Designing a minibinder against a 4'-phosphopantetheinyl transferase

A tyrosine on one strand of the 4'-phosphopantetheinyl transferase from Marinobacterium lutimaris offers a binder both a backbone to pair with and a ring to lean on. Here a 76-residue minibinder is modelled against that site. Every structure and binding outcome below is computed, and nothing has been measured.

The target sequence: MLSRLNNAEVRVWLTRTNARPINELLALLEPTLSDSERARLGKILSPRRRKEYLMARALMRHALGSEHQEVWETLRFYETGARPEISSARKDIEFSLSHSRQLLCMAIGGSPVGIDCEWRGRKFRPELNEYLNSADDRAVLARLGQLAEDEHPVFSWCLREAWYKASAQHQKTAAAAIPLRRILDSGWQFQIFRISNHFGVIAAQQKFKVEALYCSPFRYELSLNTLEHDRIDHDKIVEATRP

The starting binder: MARRHKVGGYVIYAVRSDGEEVPMEVEEIGKNRIKITVANVTIYMYADDLIELLSEEDGEIQFFNGIDLVSIEIEE

The two are predicted to dock like this:
Amino acid sequence: MLSRLNNAEVRVWLTRTNARPINELLALLEPTLSDSERARLGKILSPRRRKEYLMARALMRHALGSEHQEVWETLRFYETGARPEISSARKDIEFSLSHSRQLLCMAIGGSPVGIDCEWRGRKFRPELNEYLNSADDRAVLARLGQLAEDEHPVFSWCLREAWYKASAQHQKTAAAAIPLRRILDSGWQFQIFRISNHFGVIAAQQKFKVEALYCSPFRYELSLNTLEHDRIDHDKIVEATRP
Amino acid sequence: MARRHKVGGYVIYAVRSDGEEVPMEVEEIGKNRIKITVANVTIYMYADDLIELLSEEDGEIQFFNGIDLVSIEIEE
Repeated sequence: MLSRLNNAEVRVWLTRTNARPINELLALLEPTLSDSERARLGKILSPRRRKEYLMARALMRHALGSEHQEVWETLRFYETGARPEISSARKDIEFSLSHSRQLLCMAIGGSPVGIDCEWRGRKFRPELNEYLNSADDRAVLARLGQLAEDEHPVFSWCLREAWYKASAQHQKTAAAAIPLRRILDSGWQFQIFRISNHFGVIAAQQKFKVEALYCSPFRYELSLNTLEHDRIDHDKIVEATRP
Repeated sequence: MARRHKVGGYVIYAVRSDGEEVPMEVEEIGKNRIKITVANVTIYMYADDLIELLSEEDGEIQFFNGIDLVSIEIEE
């Protein structure tokens, strides 16, 4: 079993939204859905978006149940705003959820945390693109490693979104984008990753280490509860056929 | 600490943006399950998923370690 998170650690749970068939997700999750979750699901007309919603709720239950060794079926989520709330579960958990295309990620920490992932091919409206790719911001972005120039607007957006989520900003500045340098100098800490043609940014209040778990929720899964038990006997392990 | 690891017939390693390979731990923690540790990042995943991700046309796993961008790379 992994150690309990502290303020210097962030766990990132990753999956693909197509990791499981929708009928399996619905059968698995249906007994645990709250009335507000059922209402939200009922308003989603697109089968693809319904699957994305259900995968997100599966990931949240898997990750949060694993983090606190709780029975995941007892977790309740309520649609009270832009993000679901866990009003009957633990209030000492800080989390942030993001998805883009088929990538779904969830950051969990002991202090305020934000995560955003964005497909590298994402296009922005011309007005927003000018904010995201200003001359000042390009100079900053050029120093952050090997970003291609055409990747700057997407990365800038991803960084800003992670920061907004973590810092509990009430709203984005409507008149102009905050200079990226000011965000980086804000005292907030950031970790940057790329996976499967997506950028990802994690924001937290202190320098932090990242533990990432890439999984299919509740199938073949890496869970915190099973990691230590499975390390012991390589010679006796027979690979199970995937169902 | 080794810099290169065999996984499923492939070799995986980690490099900085200047091309210098960096130490990486890869531990088999169960059937088809691996733990990768590079600097301040730990990744748990199935070995098959790792190979699939890194073998895709634009496949990549990269992270910023506070100083430089680090990439996990694959070759046959």

That tyrosine is the target's Y214. Binder residues 42–44 pair with the backbone of its strand, while residues 62–64 pair with another target strand at I192 and R194. Each variant is compared with the parent, meaning the best design so far.

Which binds more strongly, the L69Y variant or the starting design? The variant is predicted to. On the binder's last strand, L69 only grazes the target's Q146 and R194, whereas tyrosine rests against both and also G145 and I192. The longer, flat side chain probably covers surface that leucine cannot reach. Although the pose shifts and binder Y44 loses its hydrogen bond to target E211, L69Y is carried forward.

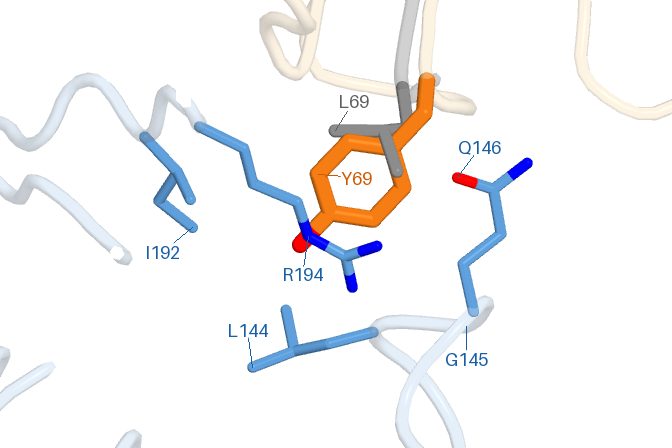
L69Y, with the old side chain in gray, the new one in orange and target residues L144, G145, Q146, I192 and R194 in blue. Each close-up shows one of several predicted models, with close polar atoms joined by dashes; the text goes by what most predictions agree on, which may be fewer bonds.

Would T42W count as an affinity-maturing change? No, predicted affinity drops sharply. The binder's T42 makes backbone hydrogen bonds to target V210 and A212, and with tryptophan there is no reliable model of the complex. Threonine suits a strand, and a bulky indole may crowd the pairing.

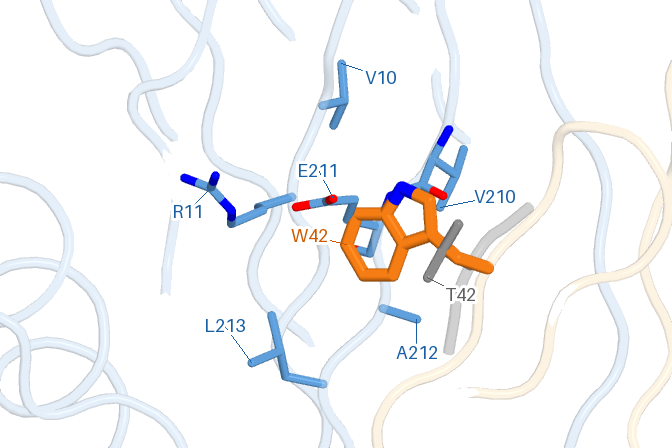
T42W beside target V210, E211, A212 and L213.

Is a colleague right to suspect that L53I weakens binding? Yes, and by a wide predicted margin. L53 reaches from the binder's helix to target I195 and Y214, and the isoleucine variant finds no convincing pose. The side chains are equally large, so shape is the likely issue: isoleucine branches closer to the backbone and is less comfortable in a helix.

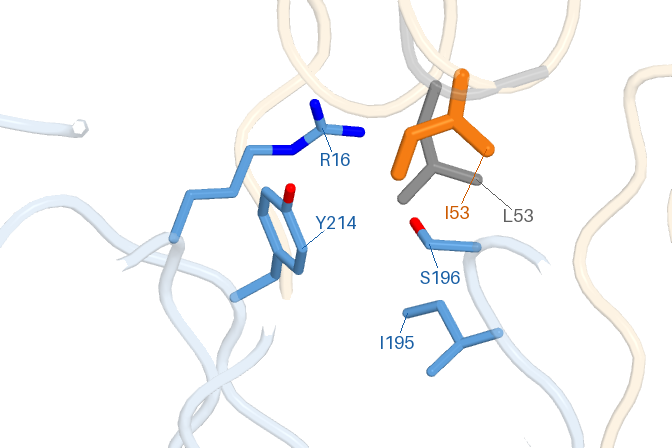
L53I near target R16, I195, S196 and Y214.

How does M45Q/F64Y rank against the parent? The parent is predicted to bind far more strongly. On the binder's paired strands, M45 lies against target Y214, while F64 both covers I192 and bonds to its backbone. The variant cannot be placed with confidence. Each change adds polarity to a greasy contact, but either or both could be responsible.

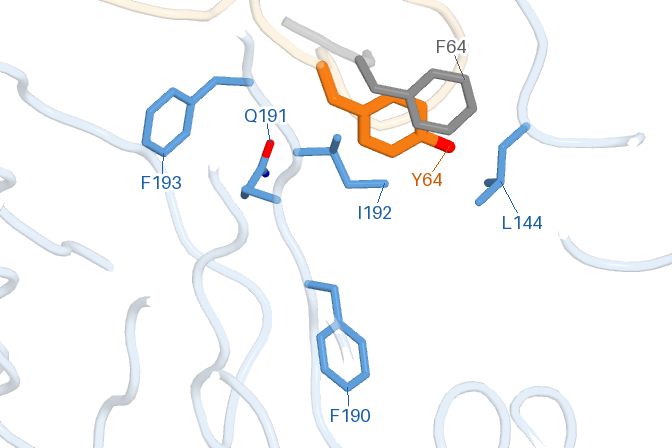
F64Y near target L144, Q191, I192 and F193.

Does E56H mature affinity? No, it severely erodes the computed affinity. From a binder loop, E56 forms a salt bridge with target R16, and the histidine variant has no dependable pose. Histidine is shorter and mostly neutral, so it presumably cannot replace the carboxylate.

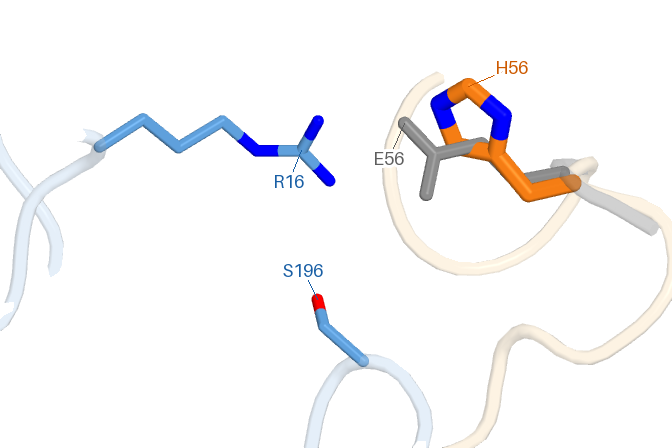
E56H with target R16 and S196.

Is it true that D58E/Q62E binds more poorly than the parent? Yes, much more poorly in the prediction. The binder's loop residue D58 touches target N197, and Q62 hydrogen-bonds to R194 while pairing with its backbone. A glutamate near an arginine sounds attractive, yet the docking becomes uncertain. The contacts do not explain this, and the two changes cannot be separated.

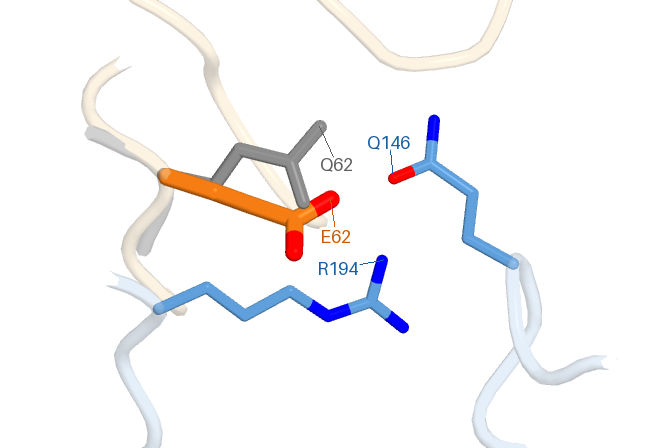
Q62E beside target Q146 and R194.

Between F63D and the parent, which is stronger? The parent, by a large modelled margin. The binder's F63 sits against target F193, and with aspartate no clear binding mode emerges. Trading an aromatic ring for a small charged group probably removes hydrophobic contact and makes the position costly to bury.

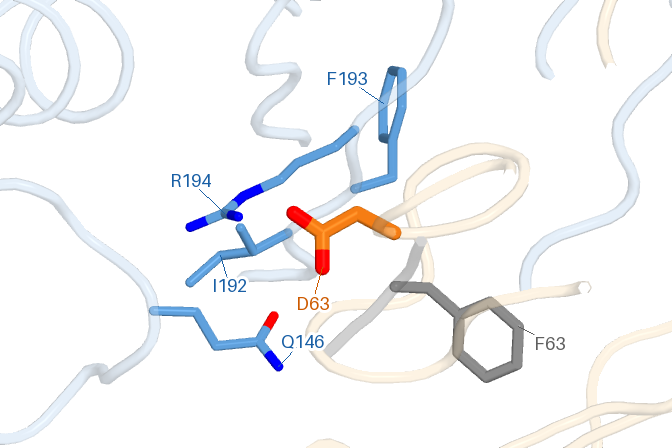
F63D with target I192, F193 and R194.

Could M45F/F63Y be an affinity-maturing pair? No, expected affinity falls steeply. Binder M45 and F63 meet target Y214 and F193, respectively, and the variant does not settle on the target. Both replacements offer rings to aromatic partners, but both add bulk. This variant alone cannot tell us which matters.

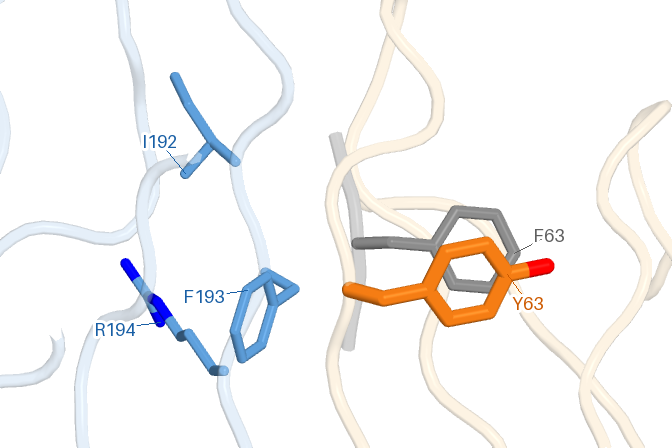
F63Y with target I192, F193 and R194.

Should we believe that M45W weakens the binder? Yes, it is predicted to be far weaker. Methionine's contact with target Y214 gives way to an unresolved pose. A slender, flexible chain can mould itself to a tyrosine, which a large rigid indole may be unable to do here.

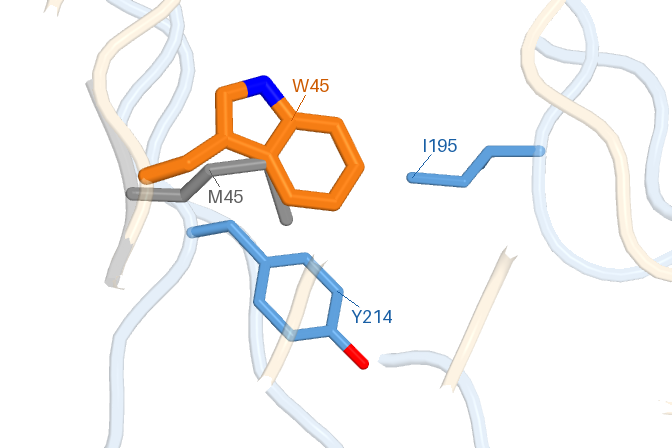
M45W beside target I195 and Y214.

Which comes out ahead, D49T or the parent? The parent has much stronger predicted binding. D49, in the binder's helix, also rests on target Y214, and the threonine variant yields no trustworthy complex. Losing the charge or branching near the helix backbone might matter, though the contact alone does not say.

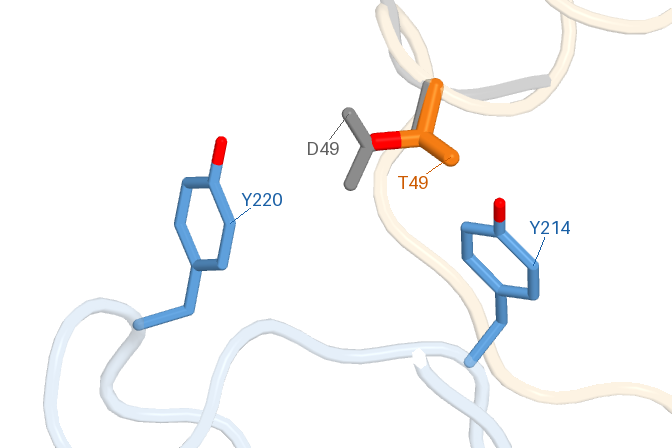
D49T near target Y214 and Y220.

Does I61T improve affinity? No, the model predicts a heavy loss. The binder's strand residue I61 nestles against target I195, and with threonine the pose is in doubt. Threonine keeps the branching but is smaller and polar, which suggests that this contact needs hydrocarbon.

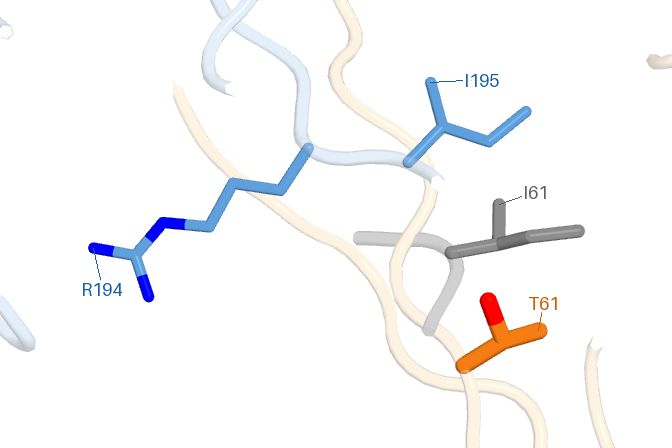
I61T beside target R194 and I195.

Would a colleague be right that L53F/F63W binds worse? Yes, far worse by prediction. Binder L53 covers target I195 and Y214, and F63 covers F193, but with both enlarged no credible arrangement appears. Overcrowding is plausible, although neither change can be singled out.

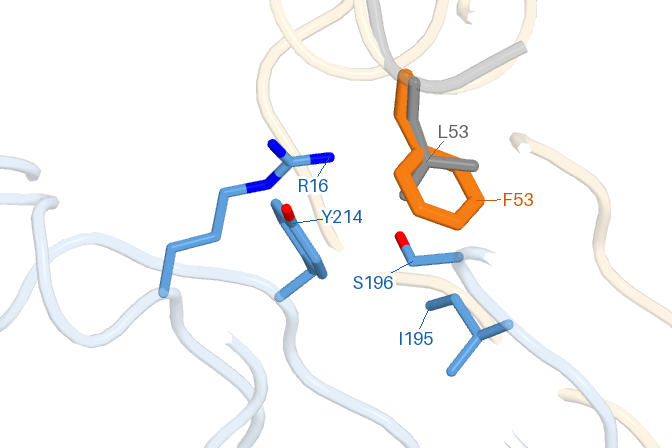
L53F near target R16, I195, S196 and Y214.

How does F63Y alone compare with the parent? The parent is expected to bind much more strongly. One hydroxyl added to the ring facing target F193 leaves the binder without a well-defined pose, perhaps because it finds no room or polar partner. This change could account for the M45F/F63Y result by itself, so the effect of M45F remains unknown.

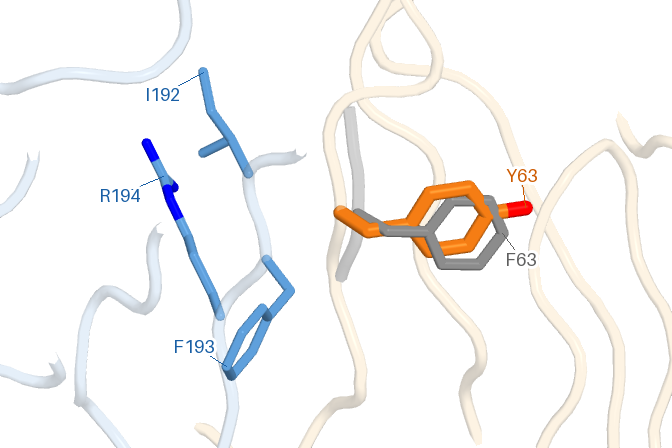
F63Y alone, with target I192, F193 and R194.

Is K35R/E73K an affinity-maturing pair? Yes, predicted affinity rises. Neither binder strand position touches the target consistently, before or after. The pose shifts, and binder Y69 now leans on target L144 and hydrogen-bonds to its backbone. Meanwhile the binder gives up N40's backbone bond to V210, D58's contact with N197 and E60's salt bridge to R120. The benefit seems indirect, and the contacts neither explain it nor credit one change. Both join L69Y in the parent.

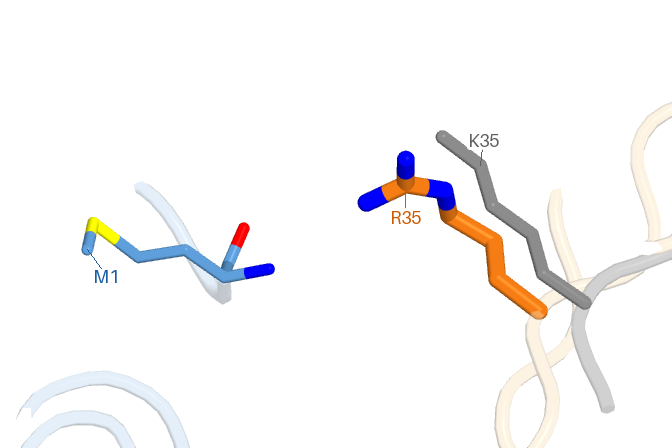
K35R, shown with target M1.

Is it true that Q62S binds more poorly than this parent? No, it is predicted to bind more strongly. Binder Q62 hydrogen-bonds to target Q146 and R194 and lies against the latter, while serine keeps only the backbone pairing with R194. Binder E60 regains its salt bridge to R120, and Y69 trades its L144 contacts for packing on R194. The smaller side chain may let its neighbours settle around that arginine. Q62S is kept.

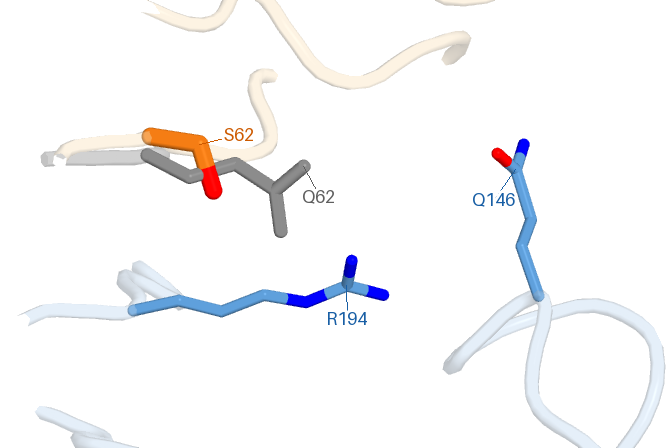
Q62S beside target Q146 and R194.

Which binds more strongly, M45I or the updated parent? The parent, and by a long way in the model. Binder M45 lies on target Y214, whereas the isoleucine variant has no secure pose. As with tryptophan, hydrophobicity is not enough, which points to methionine's unbranched, flexible shape.

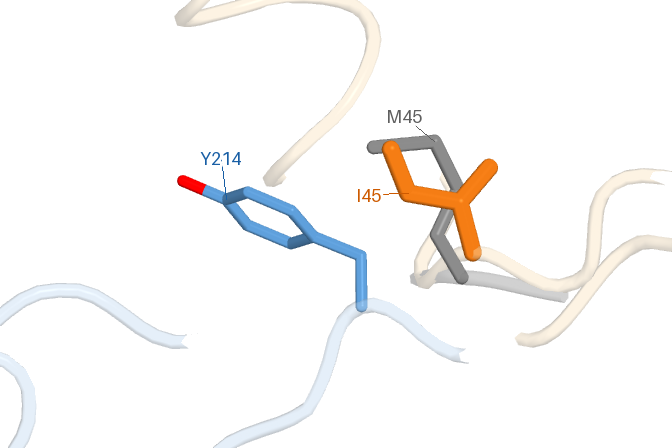
M45I beside target Y214.

The best design overall carries K35R/Q62S/L69Y/E73K. It has a confidently modelled interface and is predicted to bind far better than the start.

Its sequence: MARRHKVGGYVIYAVRSDGEEVPMEVEEIGKNRIRITVANVTIYMYADDLIELLSEEDGEISFFNGIDYVSIKIEE

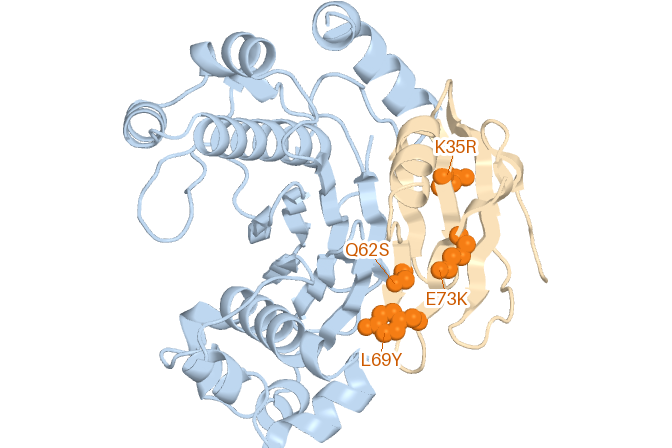
The final complex, with the target in pale blue, the binder in pale orange and side chains that differ from the start as orange spheres.

The predictions favor a binder that pairs with two target strands, using residues 42 and 44 along V210 to Y214, and residues 62 and 64 along I192 to R194. They also favor closely fitted hydrophobic side chains: flexible M45 on the target's Y214, L53 on I195 and Y214, I61 on I195 and an unsubstituted F63 ring on F193. The binder's D49 is best left against Y214, and its F64, never changed alone, covers L144 and I192.

Around that core, the models favor binder glutamates at 56, facing the target's R16, and at 60, bridging R120 and R194. They prefer a small serine at binder position 62 and a tyrosine at 69 that spreads over target G145, Q146, I192 and R194. They argue against bulk at binder positions 42 and 45, branching next to the backbone at 45, 49 and 53, polar groups at 61 and 63, and giving up the charge at 56.